# Mutations in an antibody Fv modelled against a PsbP C-terminal domain-containing protein

The target was a PsbP C-terminal domain-containing protein from the Elliptochloris clade.

Target sequence: MHTAERRGVLLGLSAAALAALQLPAWAADEESGATQVFYGLAAPPTSYGGYGGNAKEAAKYTFEYPVGWKIDTIGKNEKGMQGIDSRVRNPRNKGQAAYVVTFGRAGEDNKKFKLGDVEQTLAGFAGADYDLQDALTESADKHSSTREVDGQQFYDYDVLGPSISYLASVTLKGGKVFALFVKSPTKTFAADEAKLRSLVASFKTV

Starting Fv, numbered sequentially along each chain: VH: EVQLVESGGGLVQPGGSLRLSCAASGFDIDNQQLSWVRQAPGKGLEWVANIRQDGDKQYYLDSLKGRFTISRDNAKNSLYLQMNSLRAEDTAVYYCARLNGPPFQGHPPWGQGTLVTVSS VL: DIQMTQSPSSLSASVGDRVTITCRASQGKIIVVAWYQQKPGKAPKLLLYAADWPQSGVPSRFSGSGSGTDFTLTISSLQPEDFATYYCQQKSSRPVTFGQGTKVEIK

In silico complex, binder last:
């Protein structure tokens, strides 16, 4: 029984070791700010679950989103009537999500389509998106700006509403509009602001 | 083809009631906001009411609150307007319409309208 | 409430003329404006969404512009089928409101 002293050392394990065991791997990754790439196809839904083995080569847009966020399945009404191509959602914060709306024109309507007025462009998405509509109506803190990346114009937006806040980025590529929206409950927006802005800043078309 | 068709209009005396119906065909109205818009003879367009896609919120022109009720039945693909305590100034063509959303890639429907005449 | 004031209330023009209709919102910073065409006895048809986004199939002669509270519908070369009443509409605040209309008559 000369090993009784070893048992006393094991019983002396600190609260720090127990605290380290309390964090699951996904929670630690989310806290560290790890991200992953979403590859968006901007295609008509021809089969459910549509990102097969060539998504990286077939992508029309990309953005980087936090590890631990969930990719939603997009319903046919969301795609067909609202133009939603993709959505990722924070499972730990119910109102926090990023989604992409794509809209294209066919035939000769497509040849000269350009993004219009910067303020009108954002507001045009609010019709079927009542959280965005309410944010635009109720916010006293709205900002818009334009930027150019490699000859491609982007319209960027902050809409800081009383209950829900939005960041958005809209661009045109190959006759198709791509609009990324990031929404968050306003009460948690400030705490996650850098993460949400990094998601928007990573938005690119291919 | 995509259609909205209004019905239920007609002649009614002041103080009377009517229920308008709007039947959608060629598309599902679930997940869509819908509106009633009216137009008095020789006058412009006036928004009456709007209902969210799940029916959880309804919005009315302030002067019509308490007299008009918008409702929907997504299973029947239909929108309704209950109009009570009707007055002569409610005489109009009533349209069922989609006023909200990004631009459609088709022809968004307005109905052809149903005439309500309030006259003694 | 946001009131929309259209100008002019009516106009007469010849085929080929450039026609401009204006619409002013009484207040607000970011106003969503749509433009409708209505022919006699018919329901309104959406021409432009978000001020300058044409609906599919709308002829290129119809264009829109504007920001803040001031918005314009332009018909660059008036055609005989453009005889109609035109309405602007705001969707930025409830109640949704329309302008009083502009009747365009062909000389």

All structures and effects on binding described here were computational predictions, not measurements.

1. Heavy-chain R52K with light-chain D52N was predicted to be neutral. Heavy-chain Arg52, in CDR-H2, had rested against target Tyr130, whereas the shorter lysine found no lasting partner. In CDR-L2, Asp52 had only grazed target Gly116 and Asp117, and asparagine still grazed Gly116. Neither position appeared to contribute much in this pose, and the starting design remained the reference.

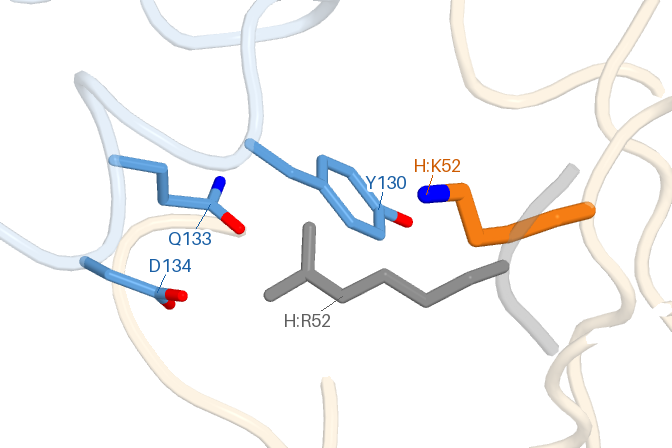
Heavy-chain R52K is shown near target Tyr130, Gln133 and Asp134, with the old side chain in gray, the new one in orange and target residues in blue. These views use one predicted model apiece and draw its polar contacts as dashes; the text counts only contacts that most of the models share.

2. Heavy-chain G101R and P102F, together with light-chain W53N, decreased predicted affinity. In CDR-H3, Gly101 had lain at the edge of target Ala128 and Pro102 had made no stable contact, while Trp53 in CDR-L2 had packed against target Phe113 and Val177. The variant could not be placed reliably on the target. Crowding by arginine or the loss of tryptophan's nonpolar surface may have been responsible, and none of the mutations was kept.

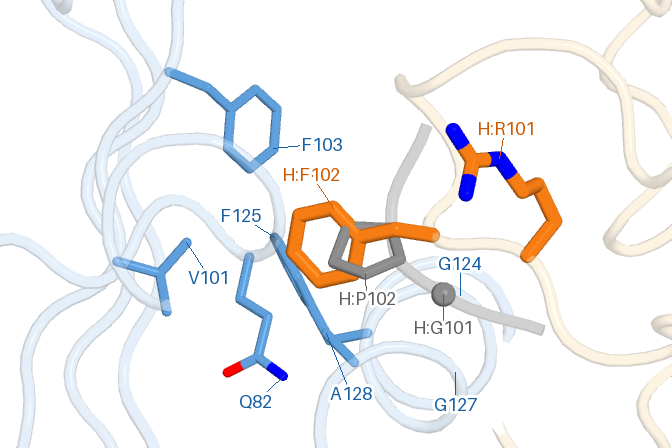
Heavy-chain P102F and G101R are shown with target Val101, Phe103, Phe125, Gly127 and Ala128.

3. With heavy-chain P102F alone, the Fv was predicted to bind more tightly. Where proline had no steady partner, phenylalanine settled against target Val101, Phe103, Phe125 and Ala128. The pose shifted, bringing heavy-chain Phe27 against target Met81 and the backbone of Asp28 into a hydrogen bond with target Asn77. Heavy-chain Pro103 and Gln105 left target Phe103, and heavy-chain Asn100 lost its bond to target Gly127. Covering the hydrophobic patch probably outweighed these losses, which also pointed to G101R, W53N or both as the trouble in variant 2. This became the reference.

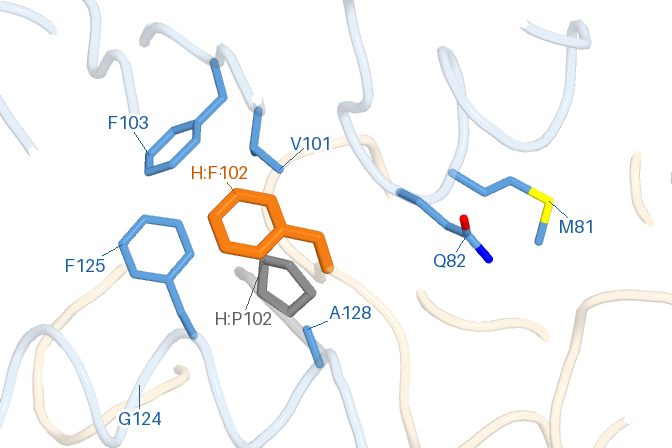
Heavy-chain P102F is shown with target Val101, Phe103, Phe125 and Ala128.

4. Light-chain I30R was predicted to be deleterious. Ile30, in CDR-L1, had packed against Glu119 and Gln120 on a target helix. Although arginine could in principle pair with that glutamate, the variant gave no dependable binding mode. A compact nonpolar side chain seemed to suit the spot better than a long charged one, and isoleucine stayed.

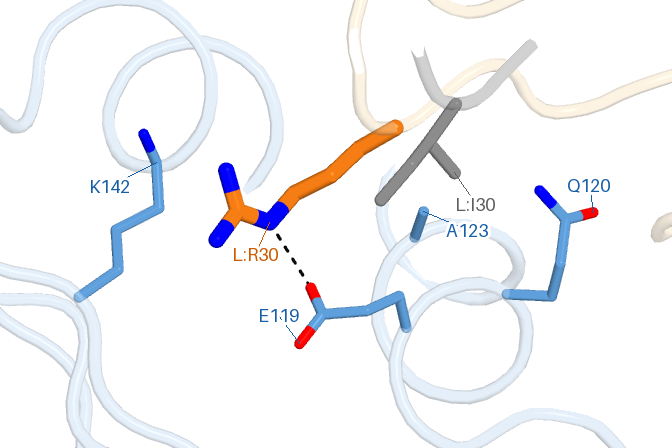
Light-chain I30R is shown with target Glu119, Gln120, Ala123 and Lys142.

5. Predicted affinity fell sharply when heavy-chain F27N was combined with light-chain W53M and S92N. Phe27, in CDR-H1, had lain against target Met81, and Trp53 against target Phe113 and Phe125. Ser92, in CDR-L3, had only skimmed target Gln133 and Thr137. No credible complex emerged. The removal of aromatic packing in both chains was a plausible cause, though the effects could not be separated, and the reference stood.

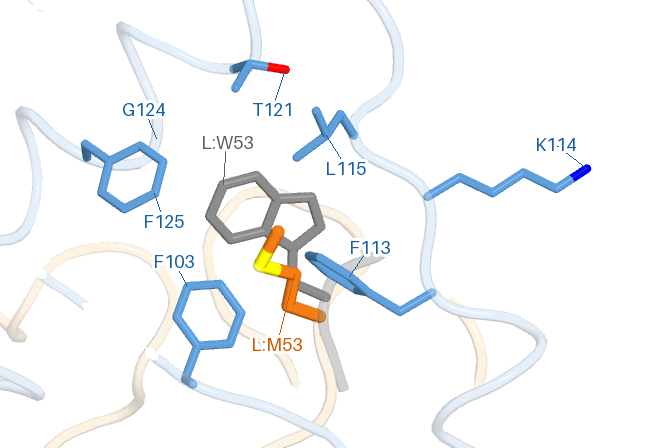
Light-chain W53M is shown near target Phe113, Leu115 and Phe125, with the variant laid onto the earlier design's pose.

6. Heavy-chain F102V with light-chain W53T and R94S was predicted to bind much more weakly. Phe102 and Trp53 had covered neighboring hydrophobic surfaces that shared target Phe125. Arg94, in CDR-L3, had leaned on target Tyr130 and formed a salt bridge with target Asp134. Every replacement was smaller, and serine also removed the positive charge, so several supports were probably lost at once. The pose became uncertain, and the variant was dropped.

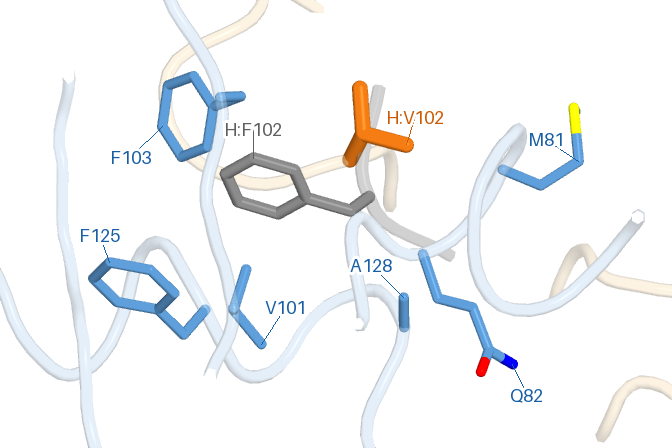
Heavy-chain F102V is shown with target Val101, Phe103, Phe125 and Ala128.

7. Heavy-chain D28T with light-chain W53Y and S56Y produced a large increase in predicted affinity. Tyr53 preserved tryptophan's packing on target Phe113 and Phe125, extended it to Leu115, Gly116 and Thr121, and hydrogen-bonded to Thr121 and the Gly116 backbone. A ring tipped with a hydroxyl thus appeared to match a nonpolar site with a polar rim. Further along CDR-L2, Ser56 had been unengaged, but tyrosine lay against target Arg105 and bonded to the backbone of target Gly104. In CDR-H1, Thr28 kept aspartate's backbone bond to target Asn77 and added one through its side chain.

Elsewhere, light-chain Ala50 met target Gln120 and heavy-chain Asn100 bonded to target Gln133, while light-chain Tyr49 lost its bond to target Gly124. The gain could not be assigned to any one mutation, and all three entered the new reference.

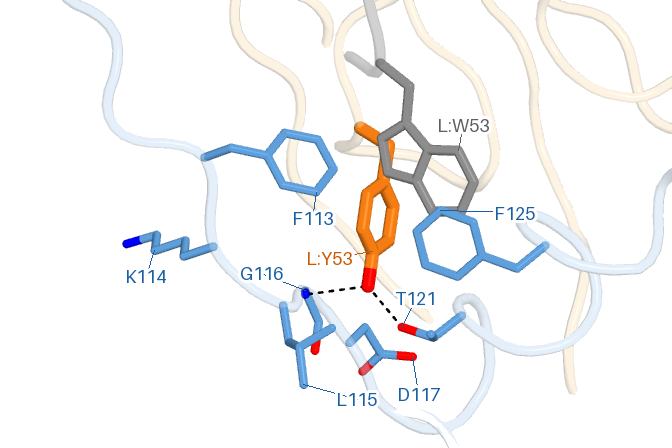
Light-chain W53Y is shown with target Phe113, Leu115, Gly116, Thr121 and Phe125.

8. Light-chain A50E and Y56I were together predicted to be strongly deleterious. Ala50, in CDR-L2, had sat against target Gln120, where a larger, charged glutamate may not have fitted. Isoleucine lacked both the ring and the hydroxyl that Tyr56 had presented to the target loop at Gly104 and Arg105. With no trustworthy pose to distinguish these explanations, both mutations were set aside.

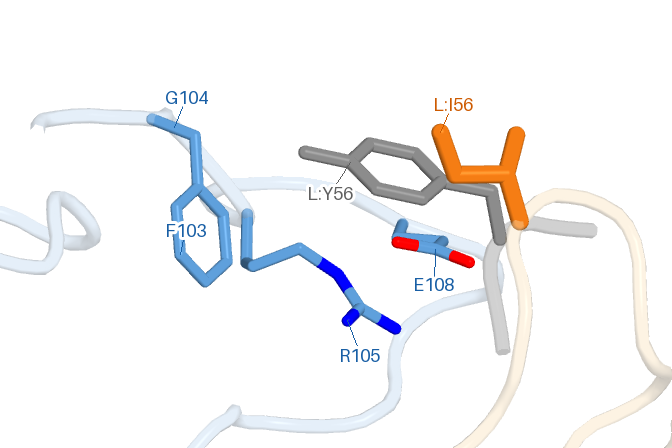
Light-chain Y56I is shown near target Phe103, Gly104, Arg105 and Glu108, with the variant laid onto the earlier design's pose.

9. Heavy-chain Q33M and R98G with light-chain D52R lowered predicted affinity substantially. Met33, in CDR-H1, kept glutamine's packing on target Tyr130 and added a backbone hydrogen bond to it. Light-chain Arg52 bonded to the backbone of target Lys114 and packed on Gly116, which aspartate had merely brushed. Heavy-chain Arg98 had lightly touched target Met81, and glycine made no stable contact.

The pose moved, adding CDR-H3 contacts with target Val101, Phe103 and Gly124 but breaking those of heavy-chain Thr28, Asn31 and Asn100 with target Asn77, Gln82 and Gln133, respectively. This exchange did not readily explain so large a decline, though glycine may have loosened the base of CDR-H3. The reference was retained.

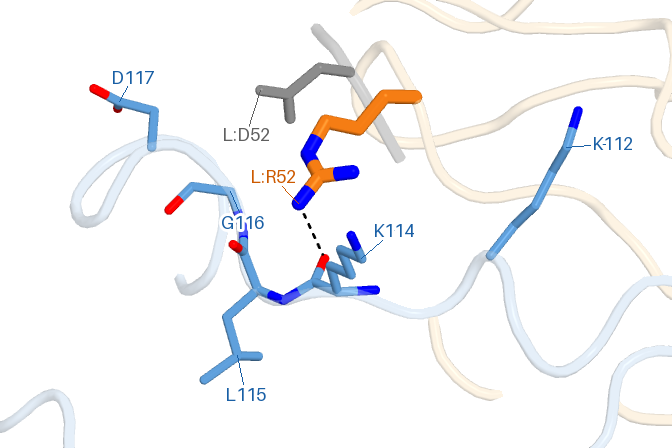
Light-chain D52R is shown with target Lys114, Leu115, Gly116 and Asp117.

10. Heavy-chain F104Y left predicted affinity about the same. In CDR-H3, phenylalanine had packed on target Met81, whereas tyrosine lay against target Phe103 and Gly104 and bonded to the latter's backbone. Meanwhile, light-chain Pro54 and Tyr56 lost their contacts with target Arg105. Gains and losses along this stretch of the target apparently cancelled, and the mutation was not adopted.

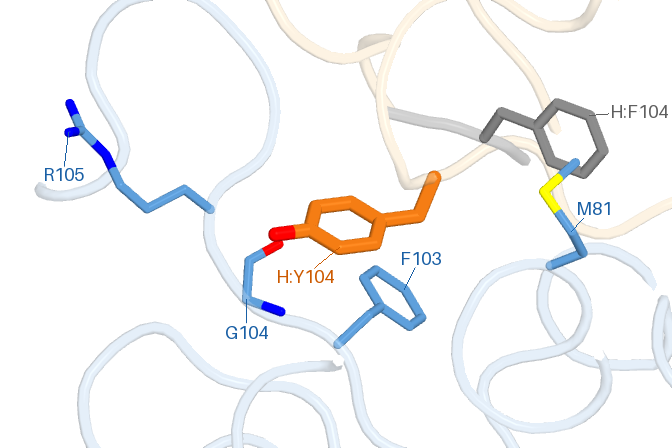
Heavy-chain F104Y is shown with target Met81, Phe103, Gly104 and Arg105.

11. Heavy-chain F27V with light-chain Y53S was predicted to weaken binding greatly. Valine offered less surface than Phe27 had placed against target Met81. Serine retained a hydroxyl, but had neither a ring to cover target Phe113, Leu115 and Phe125 nor tyrosine's reach toward Gly116 and Thr121. The complex could not be modelled with confidence. As in variant 5, both aromatics had gone together, leaving their separate importance unresolved, and both were kept in the reference.

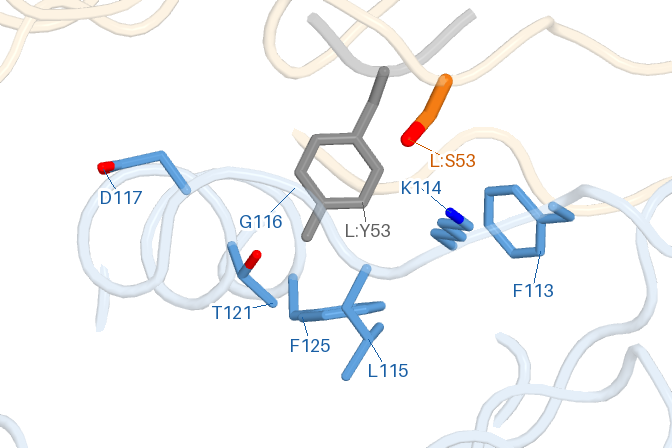
Light-chain Y53S is shown with target Phe113, Leu115, Gly116, Thr121 and Phe125.

12. The combination of heavy-chain N31V with light-chain I31S and Y56W was predicted to be neutral. In CDR-H1, Val31 replaced asparagine's side-chain hydrogen bonds to target Asn77 and Gln82 with packing, while its backbone still bonded to Gln82 and now also to target Tyr130. In CDR-L1, Ser31 lost the backbone bond that Ile31 had made to target Gln120. Trp56 gave up tyrosine's bond to target Gly104 and only skirted Arg105 and Asp109.

A new bond from heavy-chain Tyr59 to target Asp134 may have offset these losses, along with those of heavy-chain Thr28's backbone bond and light-chain Ile30's packing on target Glu119. The reference did not change.

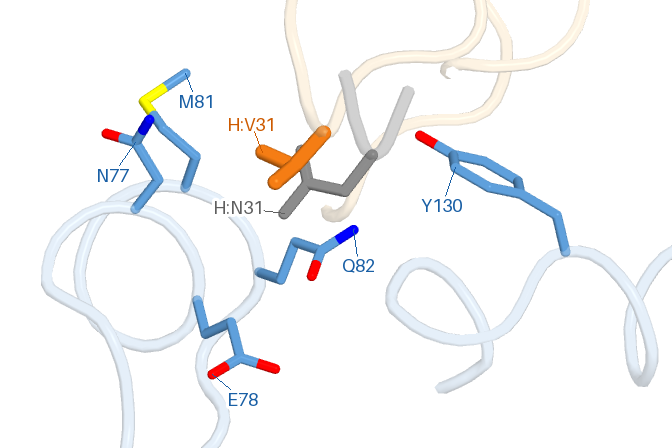
Heavy-chain N31V is shown with target Asn77, Met81, Gln82 and Tyr130.

13. Predicted affinity increased with heavy-chain G101A and F102I. Like glycine, Ala101 stayed at the fringe of target Gly127. Phe102 had by then been packing on target Gln82, Val101 and Phe103, whereas isoleucine lay against Gly127 and Ala128. The backbone of light-chain Val33 also gained a bond to target Gln120. Alanine may have stiffened CDR-H3 while isoleucine fitted those small target residues, but neither was tested alone. The pair was carried into the new reference.

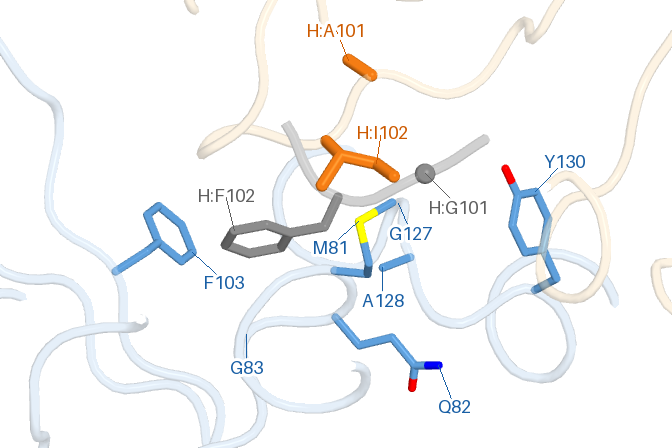
Heavy-chain F102I and G101A are shown with target Gln82, Phe103, Gly127, Ala128 and Tyr130.

14. The reversion light-chain Y56S was predicted to bind far more weakly. Tyrosine had packed on target Arg105 and, in this reference, bonded to the backbone of Ala106, while serine scarcely reached target Asp109. The pose shifted, and heavy-chain Phe104 moved onto target Phe113, Phe125 and Val177. Light-chain Tyr53 left Phe125, light-chain Tyr49 left target Gly124, and heavy-chain Arg52 lost a salt bridge with target Asp131. Since tryptophan had been tolerated in variant 12, aromatic bulk may have mattered more than the hydroxyl in holding the pose. Tyr56 was retained.

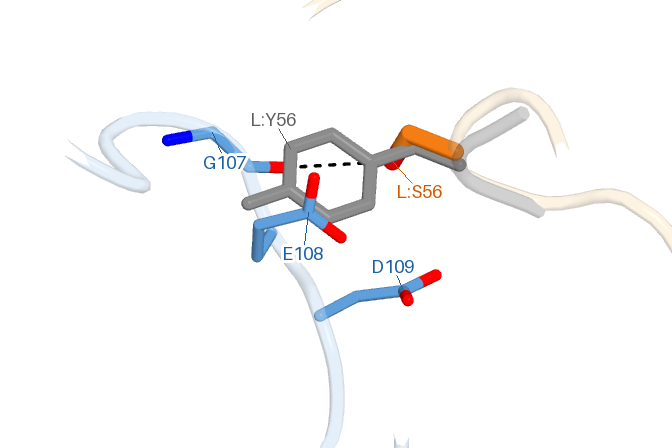
Light-chain Y56S is shown near target Gly107, Glu108 and Asp109, with the old binder laid onto the new pose.

Variant 13 was the best design overall, with a confidently modelled interface and much higher predicted affinity than the start. It carried heavy-chain D28T, G101A and P102I and light-chain W53Y and S56Y.

Final sequence: VH: EVQLVESGGGLVQPGGSLRLSCAASGFTIDNQQLSWVRQAPGKGLEWVANIRQDGDKQYYLDSLKGRFTISRDNAKNSLYLQMNSLRAEDTAVYYCARLNAIPFQGHPPWGQGTLVTVSS VL: DIQMTQSPSSLSASVGDRVTITCRASQGKIIVVAWYQQKPGKAPKLLLYAADYPQYGVPSRFSGSGSGTDFTLTISSLQPEDFATYYCQQKSSRPVTFGQGTKVEIK

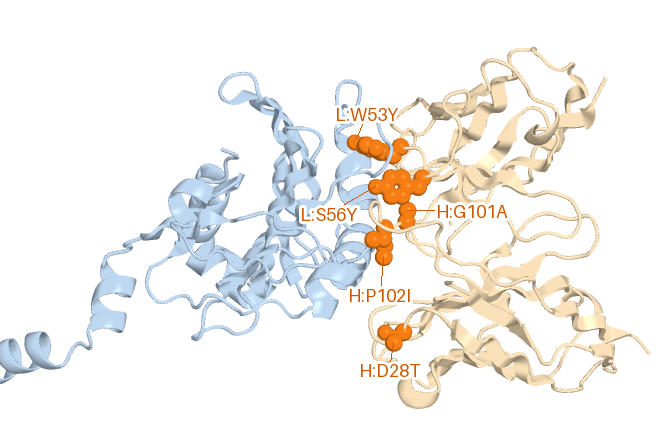
The whole final complex is shown with the target in pale blue, the binder in pale orange and the side chains that differ from the start as orange spheres.

The predictions favored aromatic residues in CDR-L2: tyrosine at light-chain 53, covering target Phe125 and bonding to Gly116 and Thr121, and tyrosine at light-chain 56, against target Arg105. In CDR-H3 they favored alanine at 101 with a sizeable hydrophobic residue at 102, best of all isoleucine against target Gly127 and Ala128. Heavy-chain Pro103 and Phe104 then covered target Phe103, along with Phe125 and Met81, respectively.

In the final model, the target helix around Gln120 met backbone hydrogen bonds and compact nonpolar residues at light-chain 30–33, 50 and 51. The acidic target residues Asp131, Asp134 and Glu138 were matched by heavy-chain Arg52 and light-chain Arg94, with heavy-chain Gln32, Gln33 and Asn100 around target Tyr130.

The clearest changes to avoid, each predicted to be deleterious on its own, were serine at light-chain 56 and arginine at light-chain 30. The predictions also disfavored non-aromatic residues at light-chain 53 or heavy-chain 27, glutamate at light-chain 50, and arginine at heavy-chain 101 or glycine at heavy-chain 98, although these were seen only alongside other mutations.